A glycine sits in a loop of this target, a bacterial SRPBCC family protein, with no side chain to screen its backbone. Alanines and a leucine lie beside it, and the rest of the binding site is made of other loops and one face of a helix.

Target sequence: MGPCYQRDRGGRAMSEVKVSETVAAPAAKVWDVLGDFGGVMKWGGPMMQSCTLEGEGVGAVRRIGLAGALEIAERCEAYDAAKRSLSYTIIGKSPIPIRDYHSTLTVTETGASECRVDWNGRFEPEGVGEEQAQNMVRGIYTGGVAGVRKLLGV

The starting design is a 94-residue minibinder: MRTKEEKDKALIKILKKIYSLATPEEKQFIHNFFLYPNLDDEDFDPDLLAGFPINLQEGLFEVAYKHFSSPEAKELAKEALEIIDEYEESVKKQ

Co-folded model of the target and the binder:
Amino acid sequence: MGPCYQRDRGGRAMSEVKVSETVAAPAAKVWDVLGDFGGVMKWGGPMMQSCTLEGEGVGAVRRIGLAGALEIAERCEAYDAAKRSLSYTIIGKSPIPIRDYHSTLTVTETGASECRVDWNGRFEPEGVGEEQAQNMVRGIYTGGVAGVRKLLGV
Amino acid sequence: MRTKEEKDKALIKILKKIYSLATPEEKQFIHNFFLYPNLDDEDFDPDLLAGFPINLQEGLFEVAYKHFSSPEAKELAKEALEIIDEYEESVKKQ
Repeated sequence: MGPCYQRDRGGRAMSEVKVSETVAAPAAKVWDVLGDFGGVMKWGGPMMQSCTLEGEGVGAVRRIGLAGALEIAERCEAYDAAKRSLSYTIIGKSPIPIRDYHSTLTVTETGASECRVDWNGRFEPEGVGEEQAQNMVRGIYTGGVAGVRKLLGV
Repeated sequence: MRTKEEKDKALIKILKKIYSLATPEEKQFIHNFFLYPNLDDEDFDPDLLAGFPINLQEGLFEVAYKHFSSPEAKELAKEALEIIDEYEESVKKQ
């Protein structure tokens, strides 16, 4: 049984995805990749065609060009290099069937050459079922971790 | 010329062929794209393409054209992109 229903949530529950994966690389190396907010082209897979970054740190906006002439803009909402954690949201029109998207990723050291990536998203499905939206977001996160592994040779 | 349904059927037929030519890594990309990252190859259902907005359909075939290893798959992706362009032009004239 999950937590009690909150009366201020309105009639609509937020969907959530949590991905947790071990990467056979030092946390600092993985964070050098994932913690570079404008560096998504290093790991972002074949749908990503370009990325520009406006600003730095909290409030920075990355504008990502995707295959099919699609675009997504994401704003950094929190950044903590000491904890190796950042959060971001989609701003403007979303090319994927979700809205109110908020995501946090954290890289945690688990050994000298091992870390864990925790990547958590909350969102509302839009025009698709909850399971379909969750599968898409989960695929983005697992694909992102796979991209990091490929980049680092692990 | 083509209705949406006729366009989608043509694209689905092409996707089936592309999938059969795809490497395991390329099949994994397709599974992720269709929102089922843990899918076994035999369970892949290309008919799901019909539920996607046309820009996402275009993105899938653009990736196949630019990045897949099989020359035959790349030519099929080019054909799919031409079908999409033709369809978009036809709806502009309505």

At the outset, the binder's Asn55 and Glu62 both hydrogen bond to the backbone of that glycine, Gly68. Its Phe29, Phe33 and Val63 gather around the target's Pro46 and Met47, and its Leu35 lies against the target helix.

Each mutant below is compared with the working design, the highest-ranked variant up to that point. However believable they look, the structures and binding effects are all computed, not measured.

## Mutant 1: E58R

What happens when Glu58, on the binder's fourth helix, becomes a positively charged arginine?

Result: By the model, the mutant is about as likely to bind, so the starting design stays. Both side chains rest against the target's Gly68, which suggests that charge matters little here. The binder's Asn55 loses its hydrogen bond to that glycine at no evident cost.

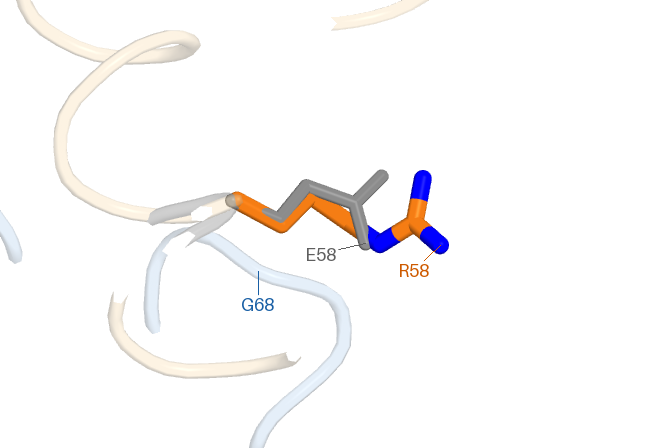
E58R beside the target's Gly68, with the old side chain in gray, the new one in orange and the target in blue. Here and below, any dashes link polar atoms that lie close in one sampled model; only those that persist from model to model count as bonds in the text.

## Mutant 2: E62R

How does the same charge reversal fare one turn along the helix?

Result: This mutant is far less likely to bind, by the model. Glu62 hydrogen bonds to the target's Gln49 and the backbone of Gly68 while leaning on Ala67. With arginine, no reliable complex is predicted, probably because the longer, positive side chain cannot reproduce those bonds.

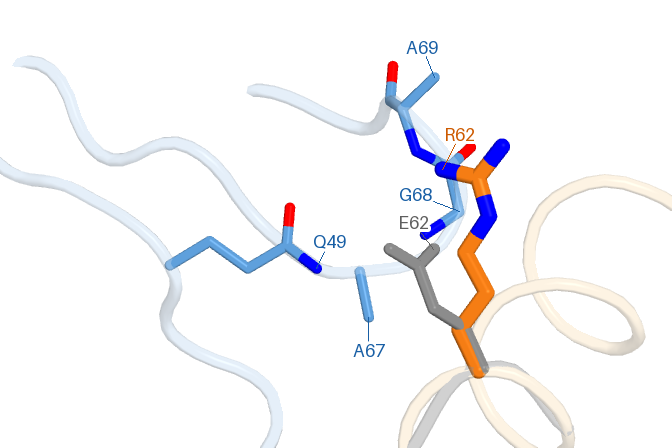
E62R laid onto the working design's pose, near the target's Gln49, Ala67, Gly68 and Ala69.

## Mutant 3: F33S/E58D

What if Phe33 in the binder's second helix becomes serine while Glu58 shortens to aspartate?

Result: The model finds binding far less likely and cannot place the binder with confidence. Removing the ring that covers the target's Met47 is a plausible cause, although the shorter acid next to its Gly68 may contribute.

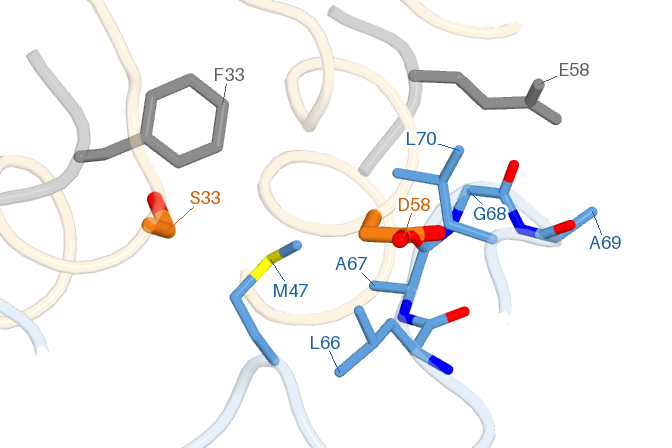
F33S/E58D overlaid on the working design's pose, with the target's Met47 and Leu66 through Leu70.

## Mutant 4: Y36G/G51P

What comes of changing two binder loop residues, Tyr36 to glycine and Gly51 to proline?

Result: The pair is far more likely to bind, by the model, and both changes enter the working design. Position 36 still only grazes the target's Asn135, while Pro51 now brushes its Gly127, Val128 and Gln132.

The larger shifts are elsewhere. The binder's Asn32 meets the target's Gly139, and binder Pro37 reaches target Arg138 and Thr142. Meanwhile, binder Leu35 lets go of target Gln132 and Met136, and binder His67 leaves target Pro46. Glycine frees a backbone and proline restrains it, so the loops may settle differently, but neither change can be credited alone.

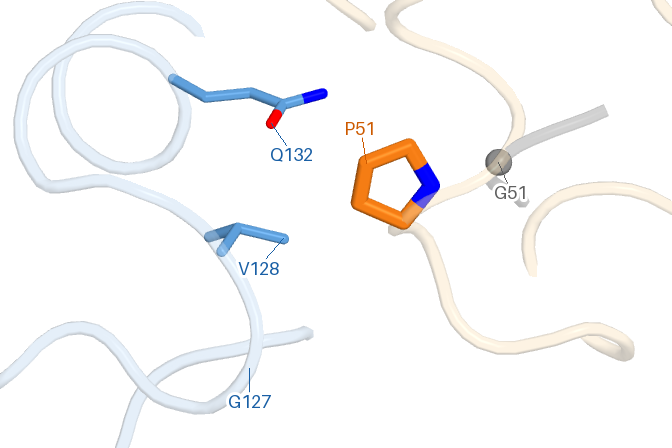
G51P with the target's Gly127, Val128 and Gln132.

## Mutant 5: F52L

What does leucine do in place of the binder's loop residue Phe52?

Result: Binding becomes more likely in the model, and F52L is carried forward. Phenylalanine touches the target's Val128, Gln132 and Met136, whereas leucine keeps only Met136. Lost contacts do not explain a gain, though the smaller side chain may fit the loop more comfortably.

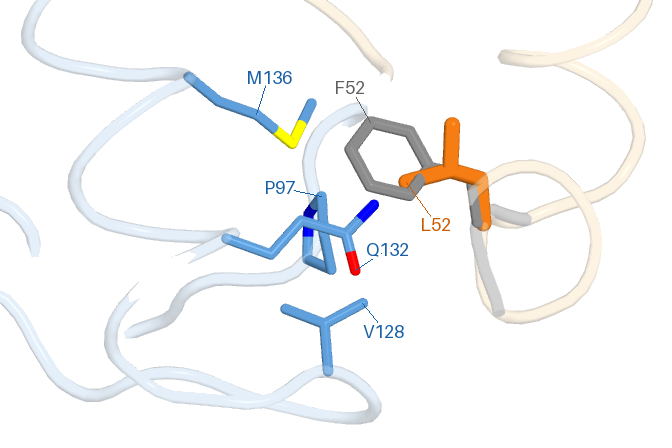
F52L among the target's Pro97, Val128, Gln132 and Met136.

## Mutant 6: N32I/E62A

What if two polar binder residues, Asn32 and Glu62, become isoleucine and alanine?

Result: The model rates this mutant less likely to bind, and it is set aside. Ile32 stays against the target's Gly139, joined by the binder's Pro37. Ala62, however, only skims the target's Ala67 and Gly68, and the glutamate's missing hydrogen bonds are the likelier cause.

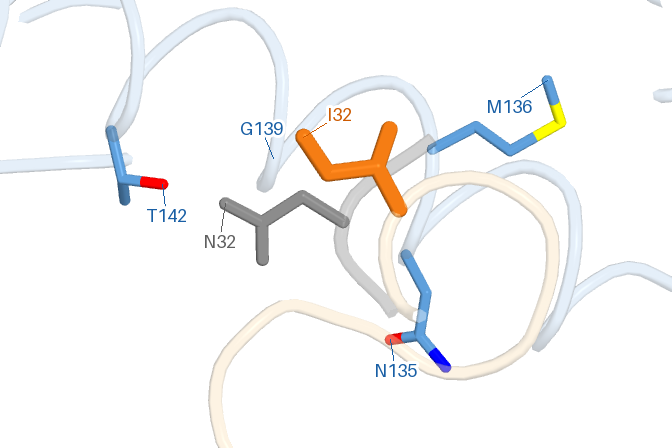
N32I near the target's Asn135, Met136, Gly139 and Thr142.

## Mutant 7: E58F

Does an aromatic ring at binder position 58 make a difference?

Result: The modelled likelihood of binding hardly moves, and Glu58 stays. Phenylalanine lies on the target's Gly68, as glutamate and arginine do, so the position appears tolerant. The binder's Leu52 picks up the target's Pro97, while binder Asn55 again loses its bond to Gly68.

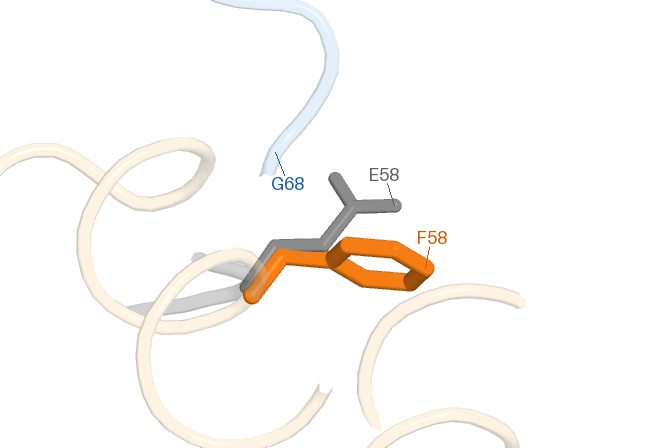
E58F next to the target's Gly68.

## Mutant 8: P51W

How does the binder's loop respond when Pro51 becomes tryptophan?

Result: The mutant is less likely to bind, by the model, so proline remains. Tryptophan presses on the target's Gln132, and binder Leu35 regains target Met136. But the binder's Leu48 loses both its packing and its backbone hydrogen bond with Gln132, and binder Pro53 leaves target Pro97. The bulky ring seems to make its contact at its neighbours' expense.

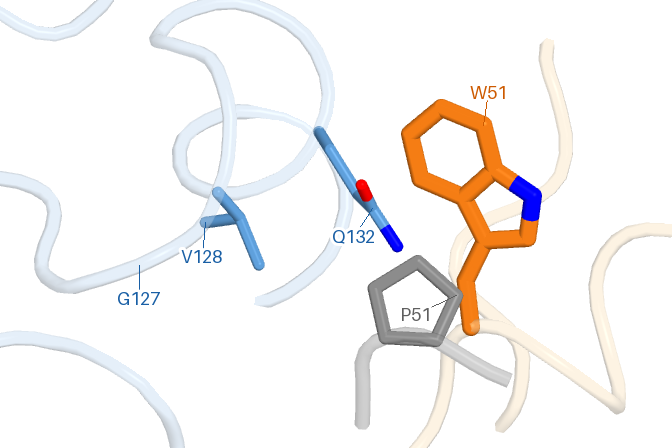
P51W with the target's Gly127, Val128 and Gln132.

## Mutant 9: G36A

What is the effect of adding a methyl group to the binder's Gly36?

Result: By the model, binding is less likely, and glycine is kept. Either residue makes only glancing contact with the target's Asn135, so the contacts offer no explanation. The loop may need a backbone shape that comes most easily to glycine.

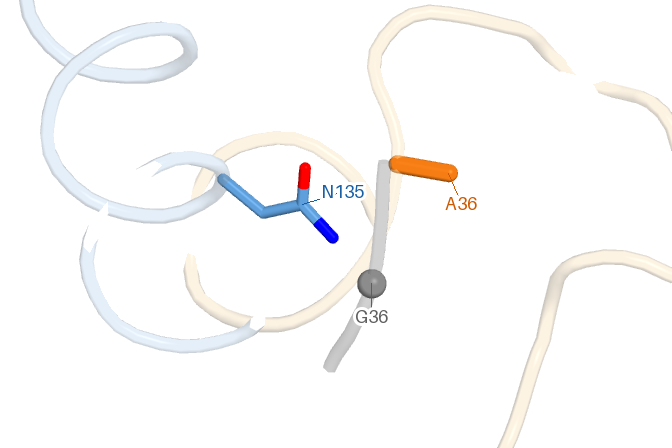
G36A near the target's Asn135, with the old binder laid onto the new pose.

## Mutant 10: G36D/P53Y

What about aspartate at binder position 36, together with tyrosine in place of Pro53?

Result: This combination is far less likely to bind in the model, which gives no dependable pose. It replaces both a flexible glycine and the proline that rests on the target's Pro97. Either change could distort a loop, and their effects cannot be separated.

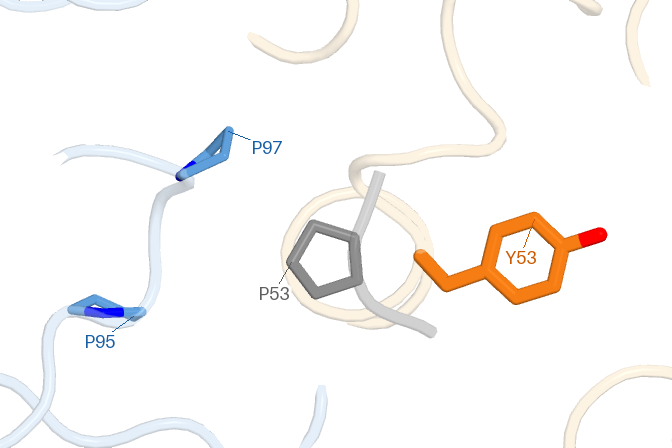
P53Y superimposed on the working design's pose, beside the target's Pro95 and Pro97.

## Mutant 11: F34G

What happens when Phe34, just past the binder's second helix, loses its side chain?

Result: The model makes this mutant more likely to bind, and F34G joins the working design. Phenylalanine only brushes the target's Gln132 and Met136, and glycine sits just as lightly against those residues and Asn135. With so little altered at the interface, the benefit may come from a freer backbone where the loop begins.

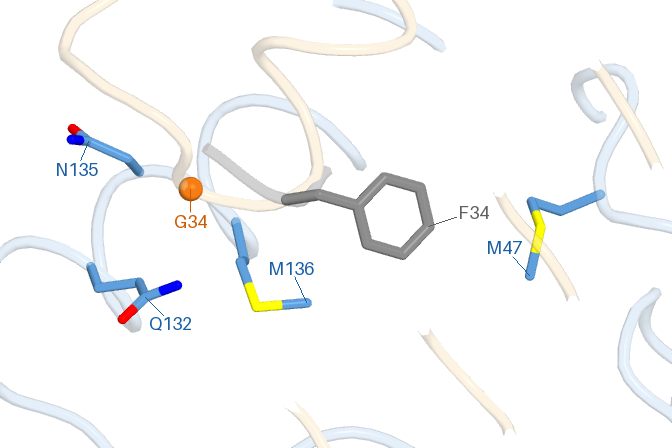
F34G with the target's Met47, Gln132, Asn135 and Met136.

## Mutant 12: G59A

How does alanine compare with Gly59 in the binder's fourth helix?

Result: Binding is far less likely, by the model, and no convincing complex emerges. Alanine usually suits a helix better, but Gly59 lies just within reach of the target's Met47, Ala67 and Gly68. Even a methyl group may be enough to hold the two surfaces apart.

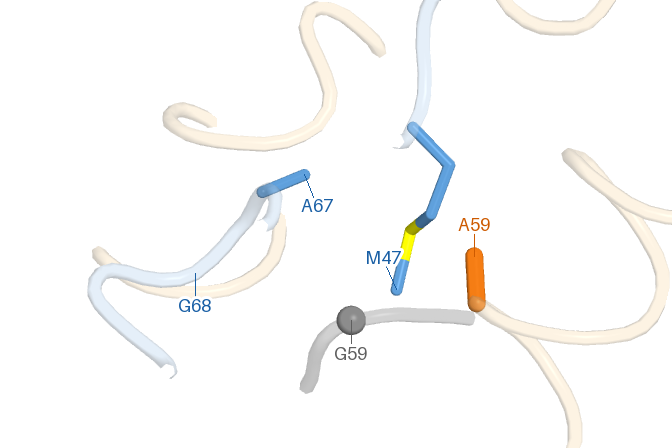
G59A facing the target's Met47, Ala67 and Gly68.

## Mutant 13: N55E

What follows when the binder's Asn55 becomes glutamate?

Result: The mutant is about equally likely to bind in the model, and Asn55 stays. Glutamate keeps the contact with the target's Leu70 but drops the hydrogen bond to Gly68, while binder Leu56 gains target Pro95. As with E58R and E58F, that bond looks dispensable.

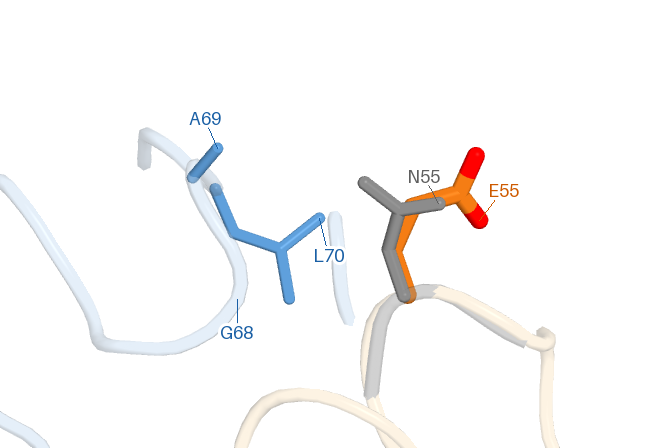
N55E alongside the target's Gly68, Ala69 and Leu70.

## Mutant 14: N32I

What does isoleucine at binder position 32 do on its own?

Result: The model sees essentially the same chance of binding, and the working design is unchanged. Both side chains sit against the target's Gly139. This points to E62A as the costly half of mutant 6, although the working design has since gained F34G.

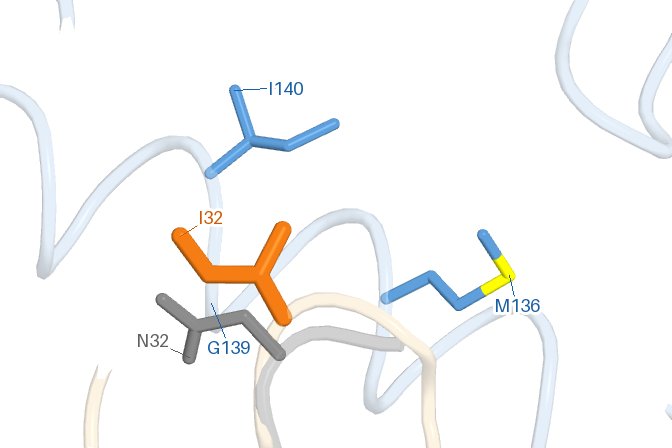
N32I beside the target's Met136, Gly139 and Ile140.

## Mutant 15: P37V

Does it matter if the binder's loop residue Pro37 becomes valine?

Result: Binding is about as likely as before, by the model, and proline is retained. Each residue merely grazes the target's Glu131 and Asn135, and the loop does not appear to depend on proline's rigidity here.

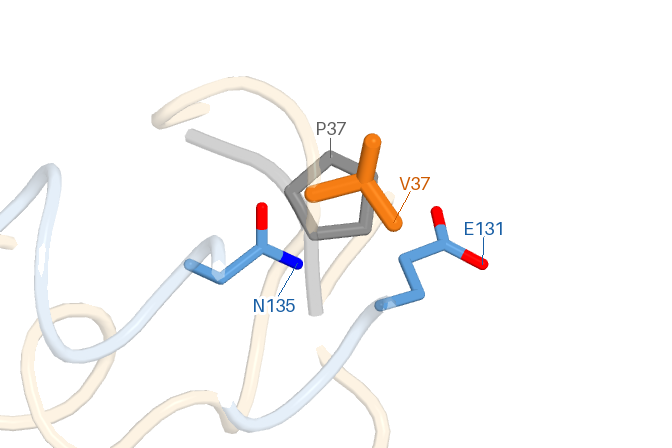
P37V near the target's Glu131 and Asn135.

## Mutant 16: L48N/N55L

What if Leu48, in the binder's third helix, trades side chains with Asn55?

Result: The swap leaves the design far less likely to bind, by the model. Asn48 keeps the backbone hydrogen bond to the target's Gln132 but loses the packing there, and Leu55 touches target Leu70 without bonding to Gly68.

The binder's Pro53, Leu56 and Glu58 also part from the target's Pro97, Ile96 and Gly68, respectively. A new salt bridge from binder Glu25 to target Lys150 does not compensate. Since position 55 tolerates glutamate, L48N is a reasonable suspect, but neither change is tested alone.

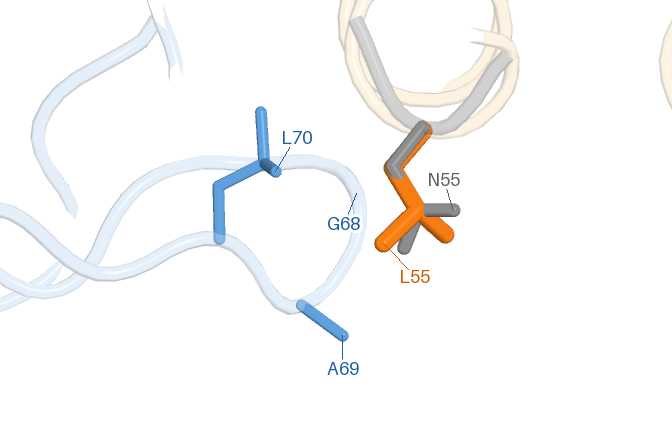
N55L with the target's Gly68, Ala69 and Leu70.

## Mutant 17: P51A/L60P

How does the binder fare with alanine for Pro51 and proline for Leu60?

Result: By the model, it is far less likely to bind, and its placement becomes uncertain. Leu60 scarcely reaches the target's Met47, but a proline there could disrupt the fourth helix, which carries Glu62. Losing Pro51 may also loosen the loop near the target's Val128.

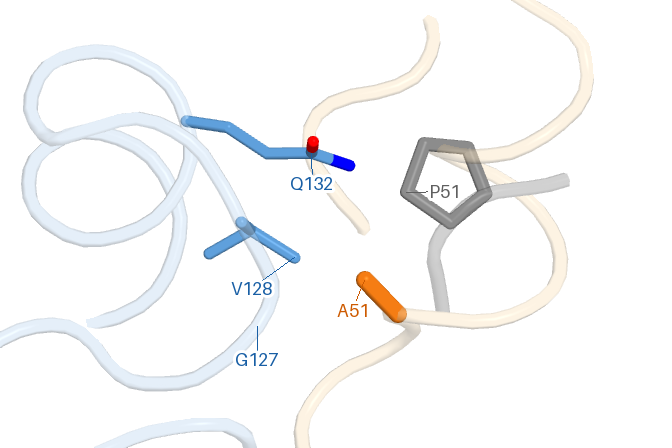
P51A laid onto the working design's pose, near the target's Gly127, Val128 and Gln132.

## What this target wants

The best design in the series is mutant 11, which carries F34G/Y36G/G51P/F52L. By the model, it is far more likely to bind than the start, and its interface is predicted with confidence.

Final sequence: MRTKEEKDKALIKILKKIYSLATPEEKQFIHNFGLGPNLDDEDFDPDLLAPLPINLQEGLFEVAYKHFSSPEAKELAKEALEIIDEYEESVKKQ

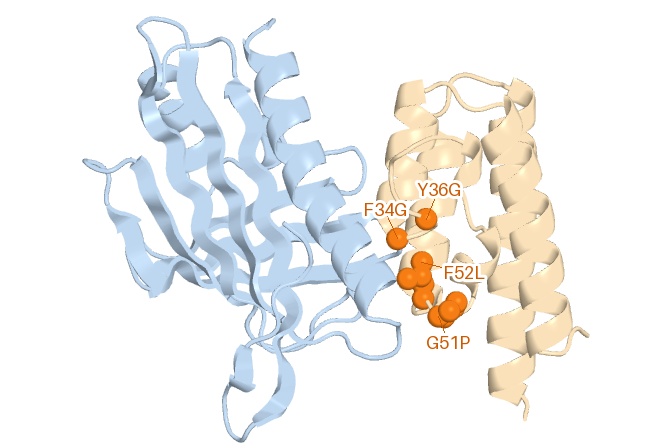
The final complex, with the target in pale blue, the binder in pale orange and side chains that differ from the start as orange spheres.

The predictions favor a glutamate at binder position 62, hydrogen bonded to the target's Gln49 and Gly68 backbone. Hydrophobic side chains carry much of the remaining interface. The binder's Phe29, Phe33 and Val63 cover the target's Pro46 and Met47 patch, and binder Leu56 meets target Leu70 and Ile96. The binder's Leu48, Leu52 and Pro53 rest on the target's Gln132, Met136 and Pro97, respectively.

Backbone shape and close fit appear to matter too. The model prefers glycine at binder positions 34, 36 and 59, proline over tryptophan at 51, and leucine over phenylalanine at 52. Positions 32, 37, 55 and 58 accept the single changes tried without benefit. The predictions argue against replacing Glu62, adding a side chain at 36 or 59, or crowding position 51. With less certainty, since these changes come in pairs, they also discourage polar residues at 33 and 48, tyrosine at 53, and proline within the fourth helix.